# Reading a Minibinder Interface on UDP-N-acetylmuramate–L-alanine Ligase

The target is UDP-N-acetylmuramate–L-alanine ligase from Bacillota, possibly one domain of it.

Target sequence: MEEGLGSFRGAGRRFEHKGSLNGAEVYDDYAHHPGELKALLSAARQMDYGRIICAFQPHTYTRTKALFNDFAQVLREPDLTLLAEIYAAREDNTIGISSGDLAREIPGSEYYPTLEAVTDRLRALARPGDLILTVGAGDIYTVGEALVK

Starting minibinder: SSEEAVAAALAKLSEEDRRKIEIIVNILHDTWGVSKNEIRAMILVAMEFYGKESEEEIKKRAREADEEGPLSEEDFDHFFASMLMQLKMLAQ

Predicted complex (target, then binder):
Amino acid sequence: MEEGLGSFRGAGRRFEHKGSLNGAEVYDDYAHHPGELKALLSAARQMDYGRIICAFQPHTYTRTKALFNDFAQVLREPDLTLLAEIYAAREDNTIGISSGDLAREIPGSEYYPTLEAVTDRLRALARPGDLILTVGAGDIYTVGEALVK
Amino acid sequence: SSEEAVAAALAKLSEEDRRKIEIIVNILHDTWGVSKNEIRAMILVAMEFYGKESEEEIKKRAREADEEGPLSEEDFDHFFASMLMQLKMLAQ
């Protein structure tokens, strides 16, 4: 029987190691609620990285609007936050909200309307000592995959 | 008592695993407001049954350990997901 904490290795999309890029380590996580983000980022800060870069894709327009202030607060915790456009998950954007609205409330953050643009930006940023997190319940995991091939 | 059972189970773990568990306990307590001893109990349930039962079955056991927890059913789902994620993060 596997004993201790080692039994938790292997769970997909829970802090899943995707590989390395230019000395940065790339992980994917399914977090999509501000409390989950808070827990993830707090634990990441306990790890021995020089810079935490979080590429976050909000999941649904409704959740993003309902929890807007909580997202804006927690997403200040990384050293750099990139915001991918909201994953609609079968919702119509009758609310008229965008990740660009979140980016305006998070000093130093960057908004990108496509996952390709997020990928390109992360390639340009990556350096030794970085932790790169691709985070969200939608298709942002494809960014992590593309970064490490 | 449940406190005594939790303490006894923790005493069987390596010092490194106990230290990592306390890091998780502190983060989850600060984030979600669940009592530290209940978080320890839930972690021990997860450690016992992970790989033996589905995550839903483990979640049900963990919810039973949180007898006076402050969380709604929806918030507990997010809490439990956070707990499993952190266990994986610190098991590295």
């Amino acid at each position: 029987m596997e004993e201790g904490l080692g039994s938790f290795r292997g769970a997909g999309r829970r802090f899943e190691h995707k590989g390395s890029l230019n000395g940065a380590e790339v992980y994917d996580d399914y977090a999509h609620h501000p409390g989950e983000l808070k827990a993830l980022l707090s634990a990441a800060r306990q790890m021995d990285y020089g810079r935490i870069i979080c590429a976050f894709q909000p999941h649904t327009y409704t959740r993003t609007k309902a929890l807007f202030n909580d997202f804006a607060q927690v997403l200040r915790e990384p050293d750099l936050t990139l915001l991918a456009e909201i994953y609609a998950a079968r919702e119509d954007n009758t609310i008229g909200i965008s990740s660009g609205d979140l980016a305006r409330e998070i000093p130093g953050s960057e908004y990108y309307p496509t996952l390709e643009a997020v990928t390109d930006r992360l390639r340009a940023l990556a350096r030794p000592g970085d932790l790169i997190l691709t985070v969200g319940a939608g298709d942002i995991y494809t960014v992590g995959e593309a970064l490490v091939k | 008592s449940s406190e005594e059972a939790v303490a006894a189970a923790l005493a069987k773990l390596s010092e490194e695993d106990r230290r990592k568990i306390e890091i998780i306990v502190n983060i989850l307590h600060d984030t979600w407001g669940v009592s530290k001893n209940e978080i320890r109990a839930m972690i021990l349930v997860a450690m016992e049954f992970y790989g033996k039962e589905s995550e839903e079955e483990i979640k049900k056991r963990a919810r039973e350990a949180d007898e006076e927890g402050p969380l709604s059913e929806e918030d507990f789902d997010h809490f439990f997901a956070s707990m499993l994620m952190q266990l994986k993060m610190l098991a590295q």

Structures and binding outcomes here are all computed, not measured, and any of them may be mistaken.

## Helix 5 and helix 3

The starting design serves as the first template, meaning the best design so far. On its helix 5, binder Lys88 lies against target Ala11 and Arg14, and its side chain hydrogen-bonds to the backbone of both. Does the p.Lys88Arg variant bind the target less well than the template?

Yes, it is predicted to bind less well, so the template stays. The model gives no reliable placement for Arg88, so there are no new contacts to read. Arginine keeps the positive charge, which suggests that its larger head group is the harder thing to accommodate.

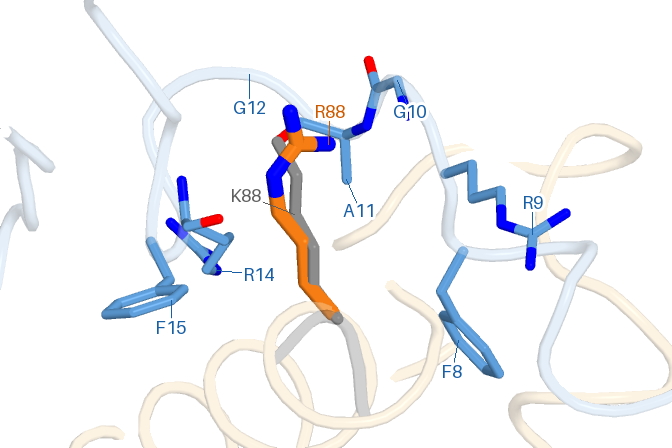
Close-up of p.Lys88Arg near target Ala11 and Arg14, with the old side chain in gray, the new one in orange and the target's residues in blue. These views use one predicted model apiece and draw its polar contacts as dashes; some don't hold up in repeat predictions, and the text doesn't count them.

Binder Met47, on helix 3, rests against target Gly4, Leu5 and Phe8. Would p.Met47Thr likely compromise the hold of the binder on the target?

Unlikely; the predicted hold stays about the same, and the template is kept. Thr47 touches only target Gly4, and binder Gln86 loses its hydrogen bond to the backbone of target Ala39. A shorter, more polar side chain would be expected to cost something here, so the contacts do not explain the level result.

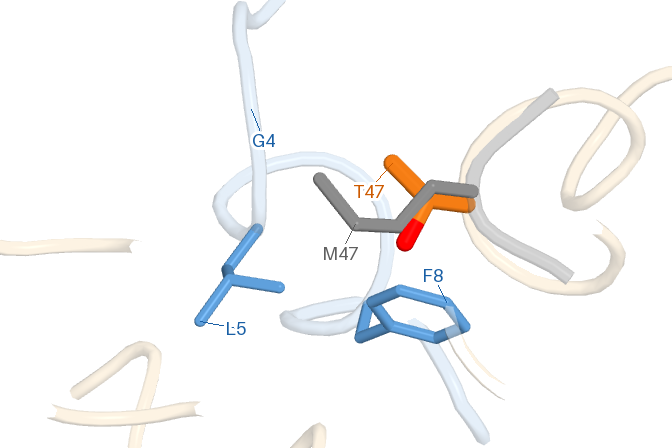
Close-up of p.Met47Thr beside target Gly4, Leu5 and Phe8.

Back on helix 5, binder Ser82 only grazes target Gly35, Glu36 and Ala39. Is the p.Ser82His variant worth synthesizing if the goal is tighter predicted binding?

No, it probably binds far worse, and the template does not change. His82 has no dependable modelled position. Histidine is much larger than serine, so crowding is a plausible cause.

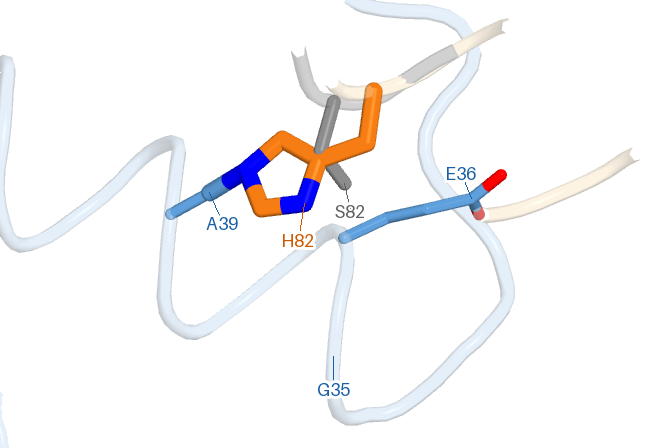
Close-up of p.Ser82His beside target Gly35, Glu36 and Ala39.

## The Tyr50 loop, helix 5 and helix 4

The next trial pairs two edits, p.Tyr50Phe + p.Ala81Thr. Binder Tyr50 sits in a loop against target Ser7 and Phe8, while binder Ala81, on helix 5, brushes target Arg14 and Glu36. What happens to binding of the target when the binder carries both?

Binding probably deteriorates, and the template stands. Neither new residue is placed with confidence. Phe50 gives up a polar hydroxyl and Thr81 adds bulk; either could matter, and this trial cannot separate them.

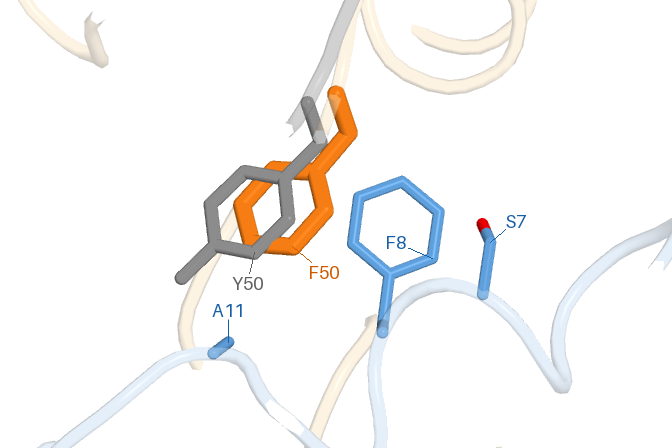
Close-up of p.Tyr50Phe near target Ser7, Phe8 and Ala11.

Two methionines on helix 5 come next. Binder Met85 covers target Arg14, Ala39 and Leu40, and binder Met89 covers target Phe15, Leu40, Ala43 and Ala44. What is the net effect on binding when the template is altered to give the p.Met85Lys + p.Met89Lys variant?

A large net loss in predicted binding, so the template remains. The model settles on no trustworthy position for either lysine. Putting two positive charges against a mostly nonpolar surface that also holds target Arg14 is a likely reason, though the share of each edit is unknown.

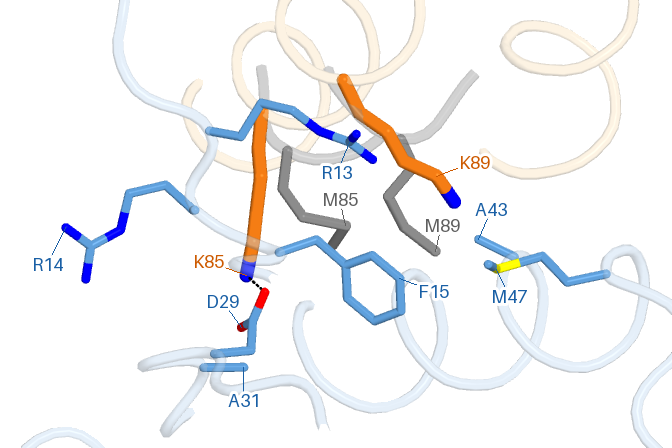
Close-up of p.Met85Lys + p.Met89Lys, with target Arg14, Phe15, Ala43 and Met47 among the residues drawn.

On helix 4, binder Glu55 forms a salt bridge with target Arg14. Does the p.Glu55Met variant bind the target less well than the template?

Yes, less well by prediction, and the template is retained. Met55 has no clear modelled position. It is uncharged and cannot form a salt bridge with target Arg14, which probably accounts for the loss.

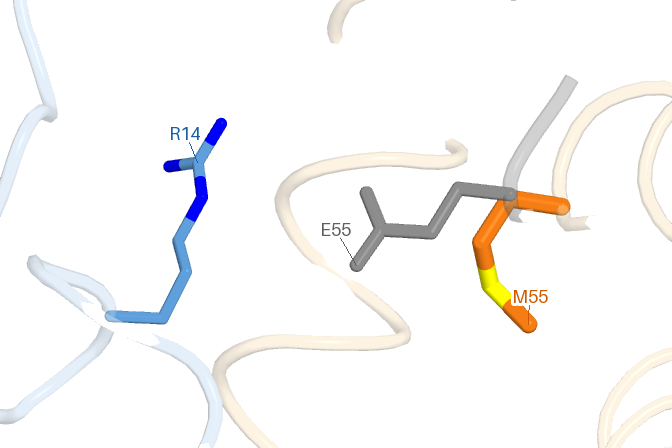
Close-up of p.Glu55Met beside target Arg14.

## Along helix 5 to its C-terminal end

Near the end of helix 5, binder Ala91 rests on target Leu5, and its backbone hydrogen-bonds to target Arg9. Would p.Ala91Gly likely compromise the hold of the binder on the target?

Unlikely; the predicted hold improves, and this variant becomes the new template. Yet Gly91 merely skims target Leu5 and Gly6, and the hydrogen bond to Arg9 is no longer seen. The contacts do not explain the gain.

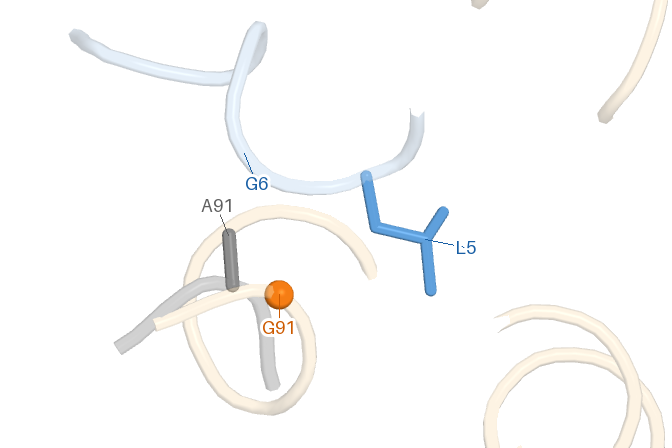
Close-up of p.Ala91Gly beside target Leu5 and Gly6.

With Gly91 in place, the next trial combines p.Asp75Ser + p.Leu84Ala, both on helix 5. Binder Asp75 lightly touches target His33, and binder Leu84 lies on target Arg14. Is this variant worth synthesizing if the goal is a stronger predicted hold?

No, it probably binds much worse, and the Gly91 template carries on. Neither new side chain is reliably placed. Ala84 offers far less nonpolar surface than leucine, and Ser75 drops a negative charge; the trial does not say which matters more.

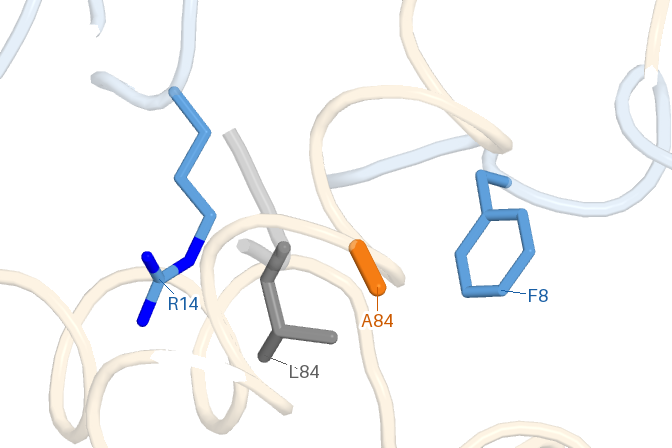
Close-up of p.Leu84Ala, laid onto the earlier design's pose, with target Phe8 and Arg14.

Next door to Gly91, binder Leu90 rests on target Ala43. What happens to binding of the target when the binder carries p.Leu90Phe?

Binding probably improves, and Phe90 joins the template. The new ring touches target Met47 as well as Ala43. Binder Met89 also reaches target Met47, and the Gly91 backbone hydrogen-bonds to target Arg9, while binder Gln86 loses its packing against target Ala39. The larger aromatic side chain likely helps by covering more nonpolar surface.

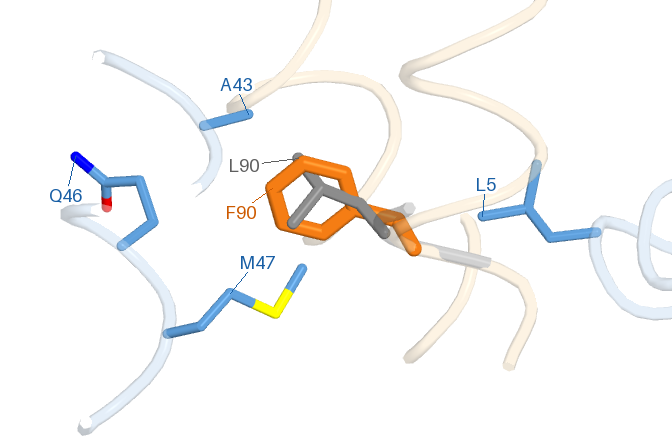
Close-up of p.Leu90Phe near target Leu5, Ala43, Gln46 and Met47.

## Helix 2 at position 31

Binder Thr31, on helix 2, lies against target Gly35 and Lys38. What is the net effect on binding when the template is altered to give the p.Thr31Val variant?

A net gain in predicted binding, so Val31 is carried forward. It touches the same two target residues as threonine did. Valine is close in size but less polar, which may suit this packed position, though the unchanged contacts do not prove it.

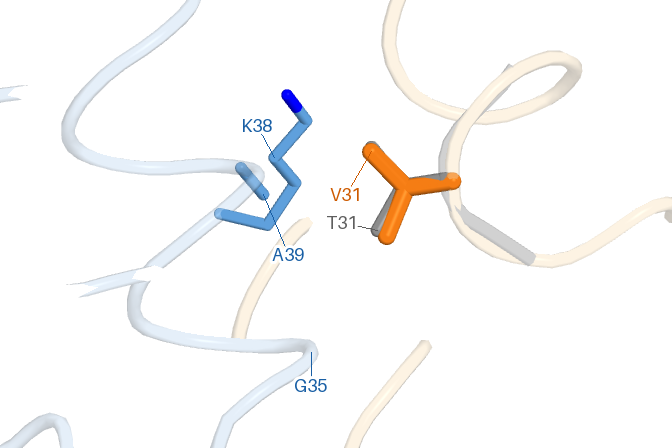
Close-up of p.Thr31Val beside target Gly35, Lys38 and Ala39.

## Helix 5 at positions 85 and 87

Binder Met85 still covers target Arg14, Ala39 and Leu40, and binder Leu87 sits on target Phe8. Does the p.Met85Leu + p.Leu87Lys variant bind the target less well than the template?

Yes, far less well by prediction, and the template holds. Both new side chains lack a dependable position. A charged lysine facing target Phe8 is a reasonable suspect, but the paired edits leave the blame unassigned.

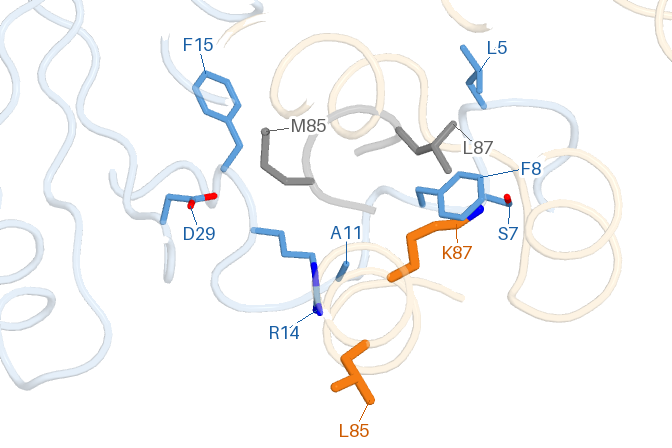
Close-up of p.Met85Leu + p.Leu87Lys, laid onto the earlier design's pose, with target Phe8 and Arg14 among the residues drawn.

Now position 87 is edited alone, with a side chain that stays nonpolar. Would p.Leu87Val likely compromise the hold of the binder on the target?

Yes, it would likely compromise it severely, so Leu87 remains in the template. The model cannot place Val87 with confidence. Valine is smaller than leucine and may fill the space against target Phe8 less completely.

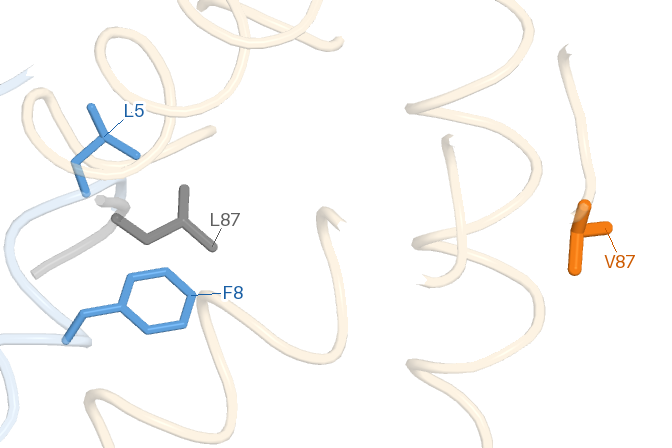
Close-up of p.Leu87Val, laid onto the earlier design's pose, with target Leu5 and Phe8.

## Helix 2 at position 20

Binder Lys20, on helix 2, lies along target Leu5. Is the p.Lys20Ile variant worth synthesizing if the goal is better predicted binding?

No, it probably binds far worse, and the template keeps Lys20. Ile20 gets no reliable placement. A nonpolar residue might seem a natural partner for target Leu5, so the known contact does not explain the loss.

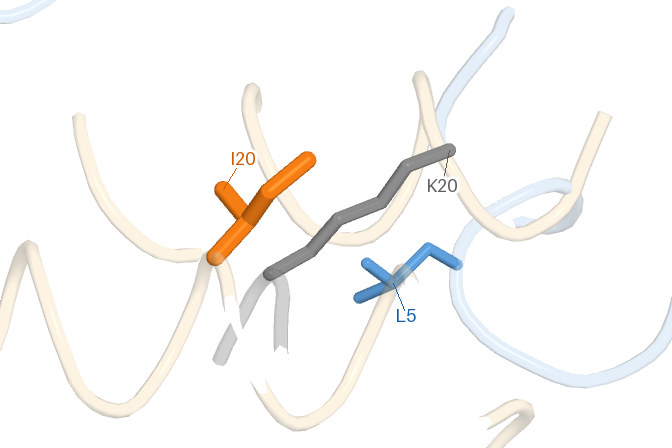
Close-up of p.Lys20Ile, laid onto the earlier design's pose, beside target Leu5.

## The loop at 72 and helix 5 at 86

This trial makes p.Ser72Asn + p.Gln86Ala. Binder Ser72, in a loop, has no lasting contact with the target. Binder Gln86, on helix 5, touches target Ala43 and hydrogen-bonds through its side chain to the backbone of target Ala39. What happens to binding of the target when the binder carries both edits?

Binding probably improves, and both edits enter the template. Neither Asn72 nor Ala86 keeps a steady contact with the target. Elsewhere, binder Val31 now touches target Ala39 and binder Trp32 touches target Glu36. These added contacts may help, but the gain cannot be credited to either edit.

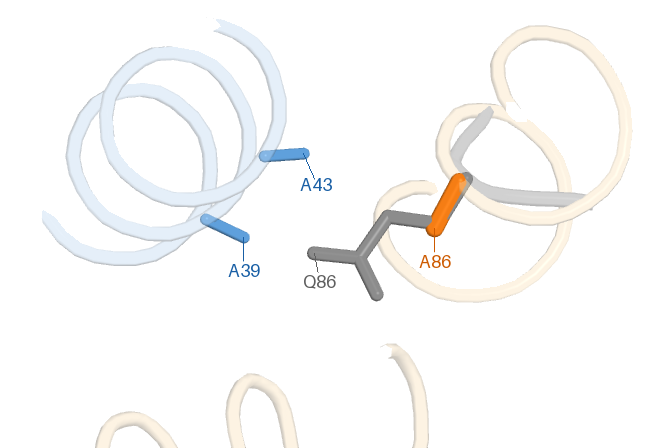
Close-up of p.Gln86Ala beside target Ala39 and Ala43.

## Helix 2 and helix 5, side by side

Binder Ile23, on helix 2, rests against target Gln46. What is the net effect on binding when the template is altered to give the p.Ile23Val variant?

No net effect is predicted, and the template is unchanged. Val23 keeps the contact with target Gln46, which fits a swap between two similar nonpolar side chains.

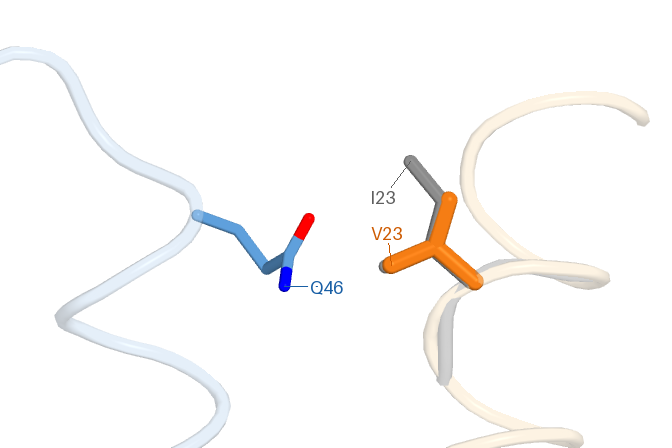
Close-up of p.Ile23Val beside target Gln46.

On helix 5, binder Leu84 now touches target Phe8 as well as Arg14. Does the p.Leu84Val variant bind the target less well than the template?

No, it should bind about as well, so the template stays put. Val84 keeps target Arg14 but loses Phe8. It remains nonpolar, and that may be enough here.

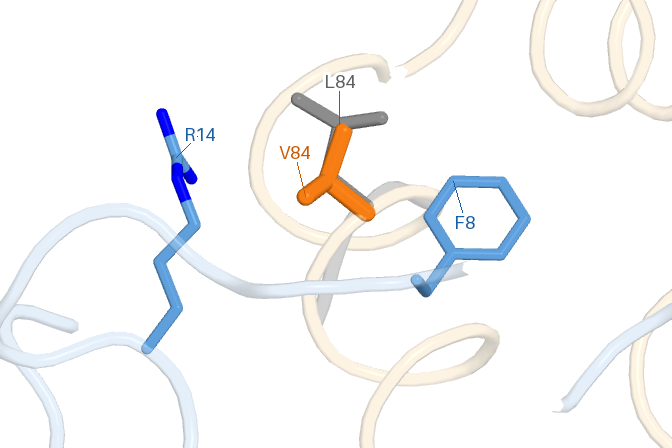
Close-up of p.Leu84Val beside target Phe8 and Arg14.

Binder Val31 touches target Gly35, Lys38 and Ala39. Would p.Val31Thr, which restores the starting residue, likely compromise the hold of the binder on the target?

Unlikely; the predicted hold stays about the same, and Val31 is kept. Thr31 loses target Ala39, and a hydrogen bond from the binder's Ala81 backbone to target Arg14 also disappears. The two side chains are similar in size, which may be why the swap is tolerated.

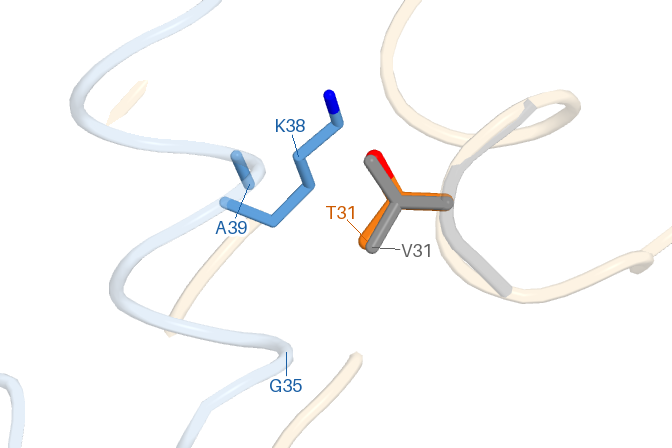
Close-up of p.Val31Thr beside target Gly35, Lys38 and Ala39.

Binder Lys88 touches target Phe8, Arg9, Ala11 and Arg14, and its side chain hydrogen-bonds to the backbone of Ala11 and Arg14. Is the charge-reversing p.Lys88Glu variant worth synthesizing if the goal is a gain in predicted binding?

Probably not; predicted binding looks unchanged, and Lys88 stays. Glu88 touches target Arg9 and Arg14 and hydrogen-bonds to the backbone of Gly10, while binder Leu84 loses Phe8 and the Ala81 backbone loses its bond to Arg14. Glutamate's negative charge beside two arginines may offset those losses.

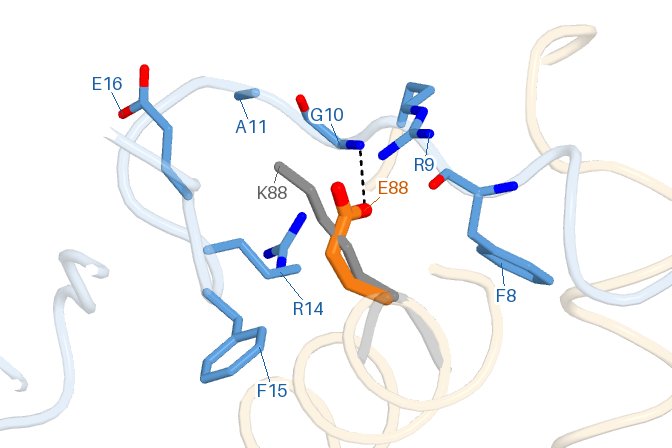
Close-up of p.Lys88Glu, with target Arg9, Gly10, Ala11 and Arg14 among the residues drawn.

## The whole interface

The best design is therefore the template that carries p.Thr31Val + p.Ser72Asn + p.Gln86Ala + p.Leu90Phe + p.Ala91Gly. It is predicted to bind far better than the starting design.

Final minibinder: SSEEAVAAALAKLSEEDRRKIEIIVNILHDVWGVSKNEIRAMILVAMEFYGKESEEEIKKRAREADEEGPLNEEDFDHFFASMLMALKMFGQ

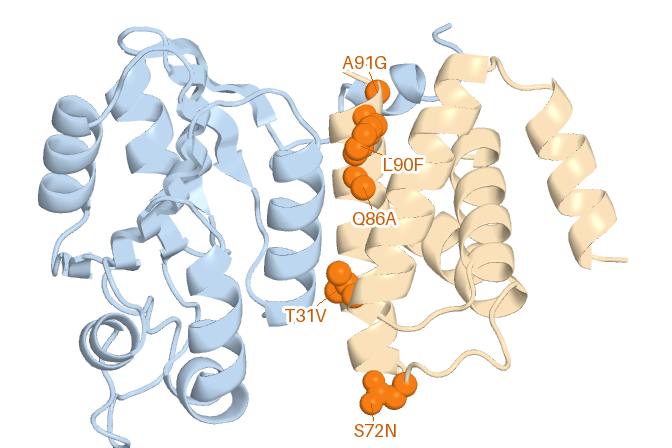
The whole final complex, with the target in pale blue, the binder in pale orange and the side chains that differ from the start as orange spheres.

## What this target wants from a binder

The predictions favor a nonpolar helix 5 against target Phe8, Phe15, Leu40, Ala43 and Met47. Position 87 is the strictest: leucine is favored, and even valine is costly. Position 90 favors a large aromatic. Position 84 accepts leucine or valine; alanine appears only in a paired edit that fares far worse. Lysines at 85 and 89 together are best avoided, as is histidine at 82, where serine is small enough to sit close to the target.

Around target Arg14, an acid at position 55 is favored. Position 88 takes lysine or glutamate equally well, but arginine does worse, so charge alone does not decide it. Glycine is favored over alanine at 91, for reasons the contacts leave open.

On helix 2, lysine is strongly favored over isoleucine at 20, again without a clear explanation. Position 23 accepts isoleucine or valine. Valine helps at 31 when first introduced, yet threonine later does equally well, so that preference is weak. On helix 3, position 47 tolerates either methionine or threonine.

The hydrogen bond from Gln86 seems dispensable, since the design is predicted to improve when it is removed alongside p.Ser72Asn. Binder Trp32 and His78 also touch the target, but no trial edits them, so their importance remains an open question.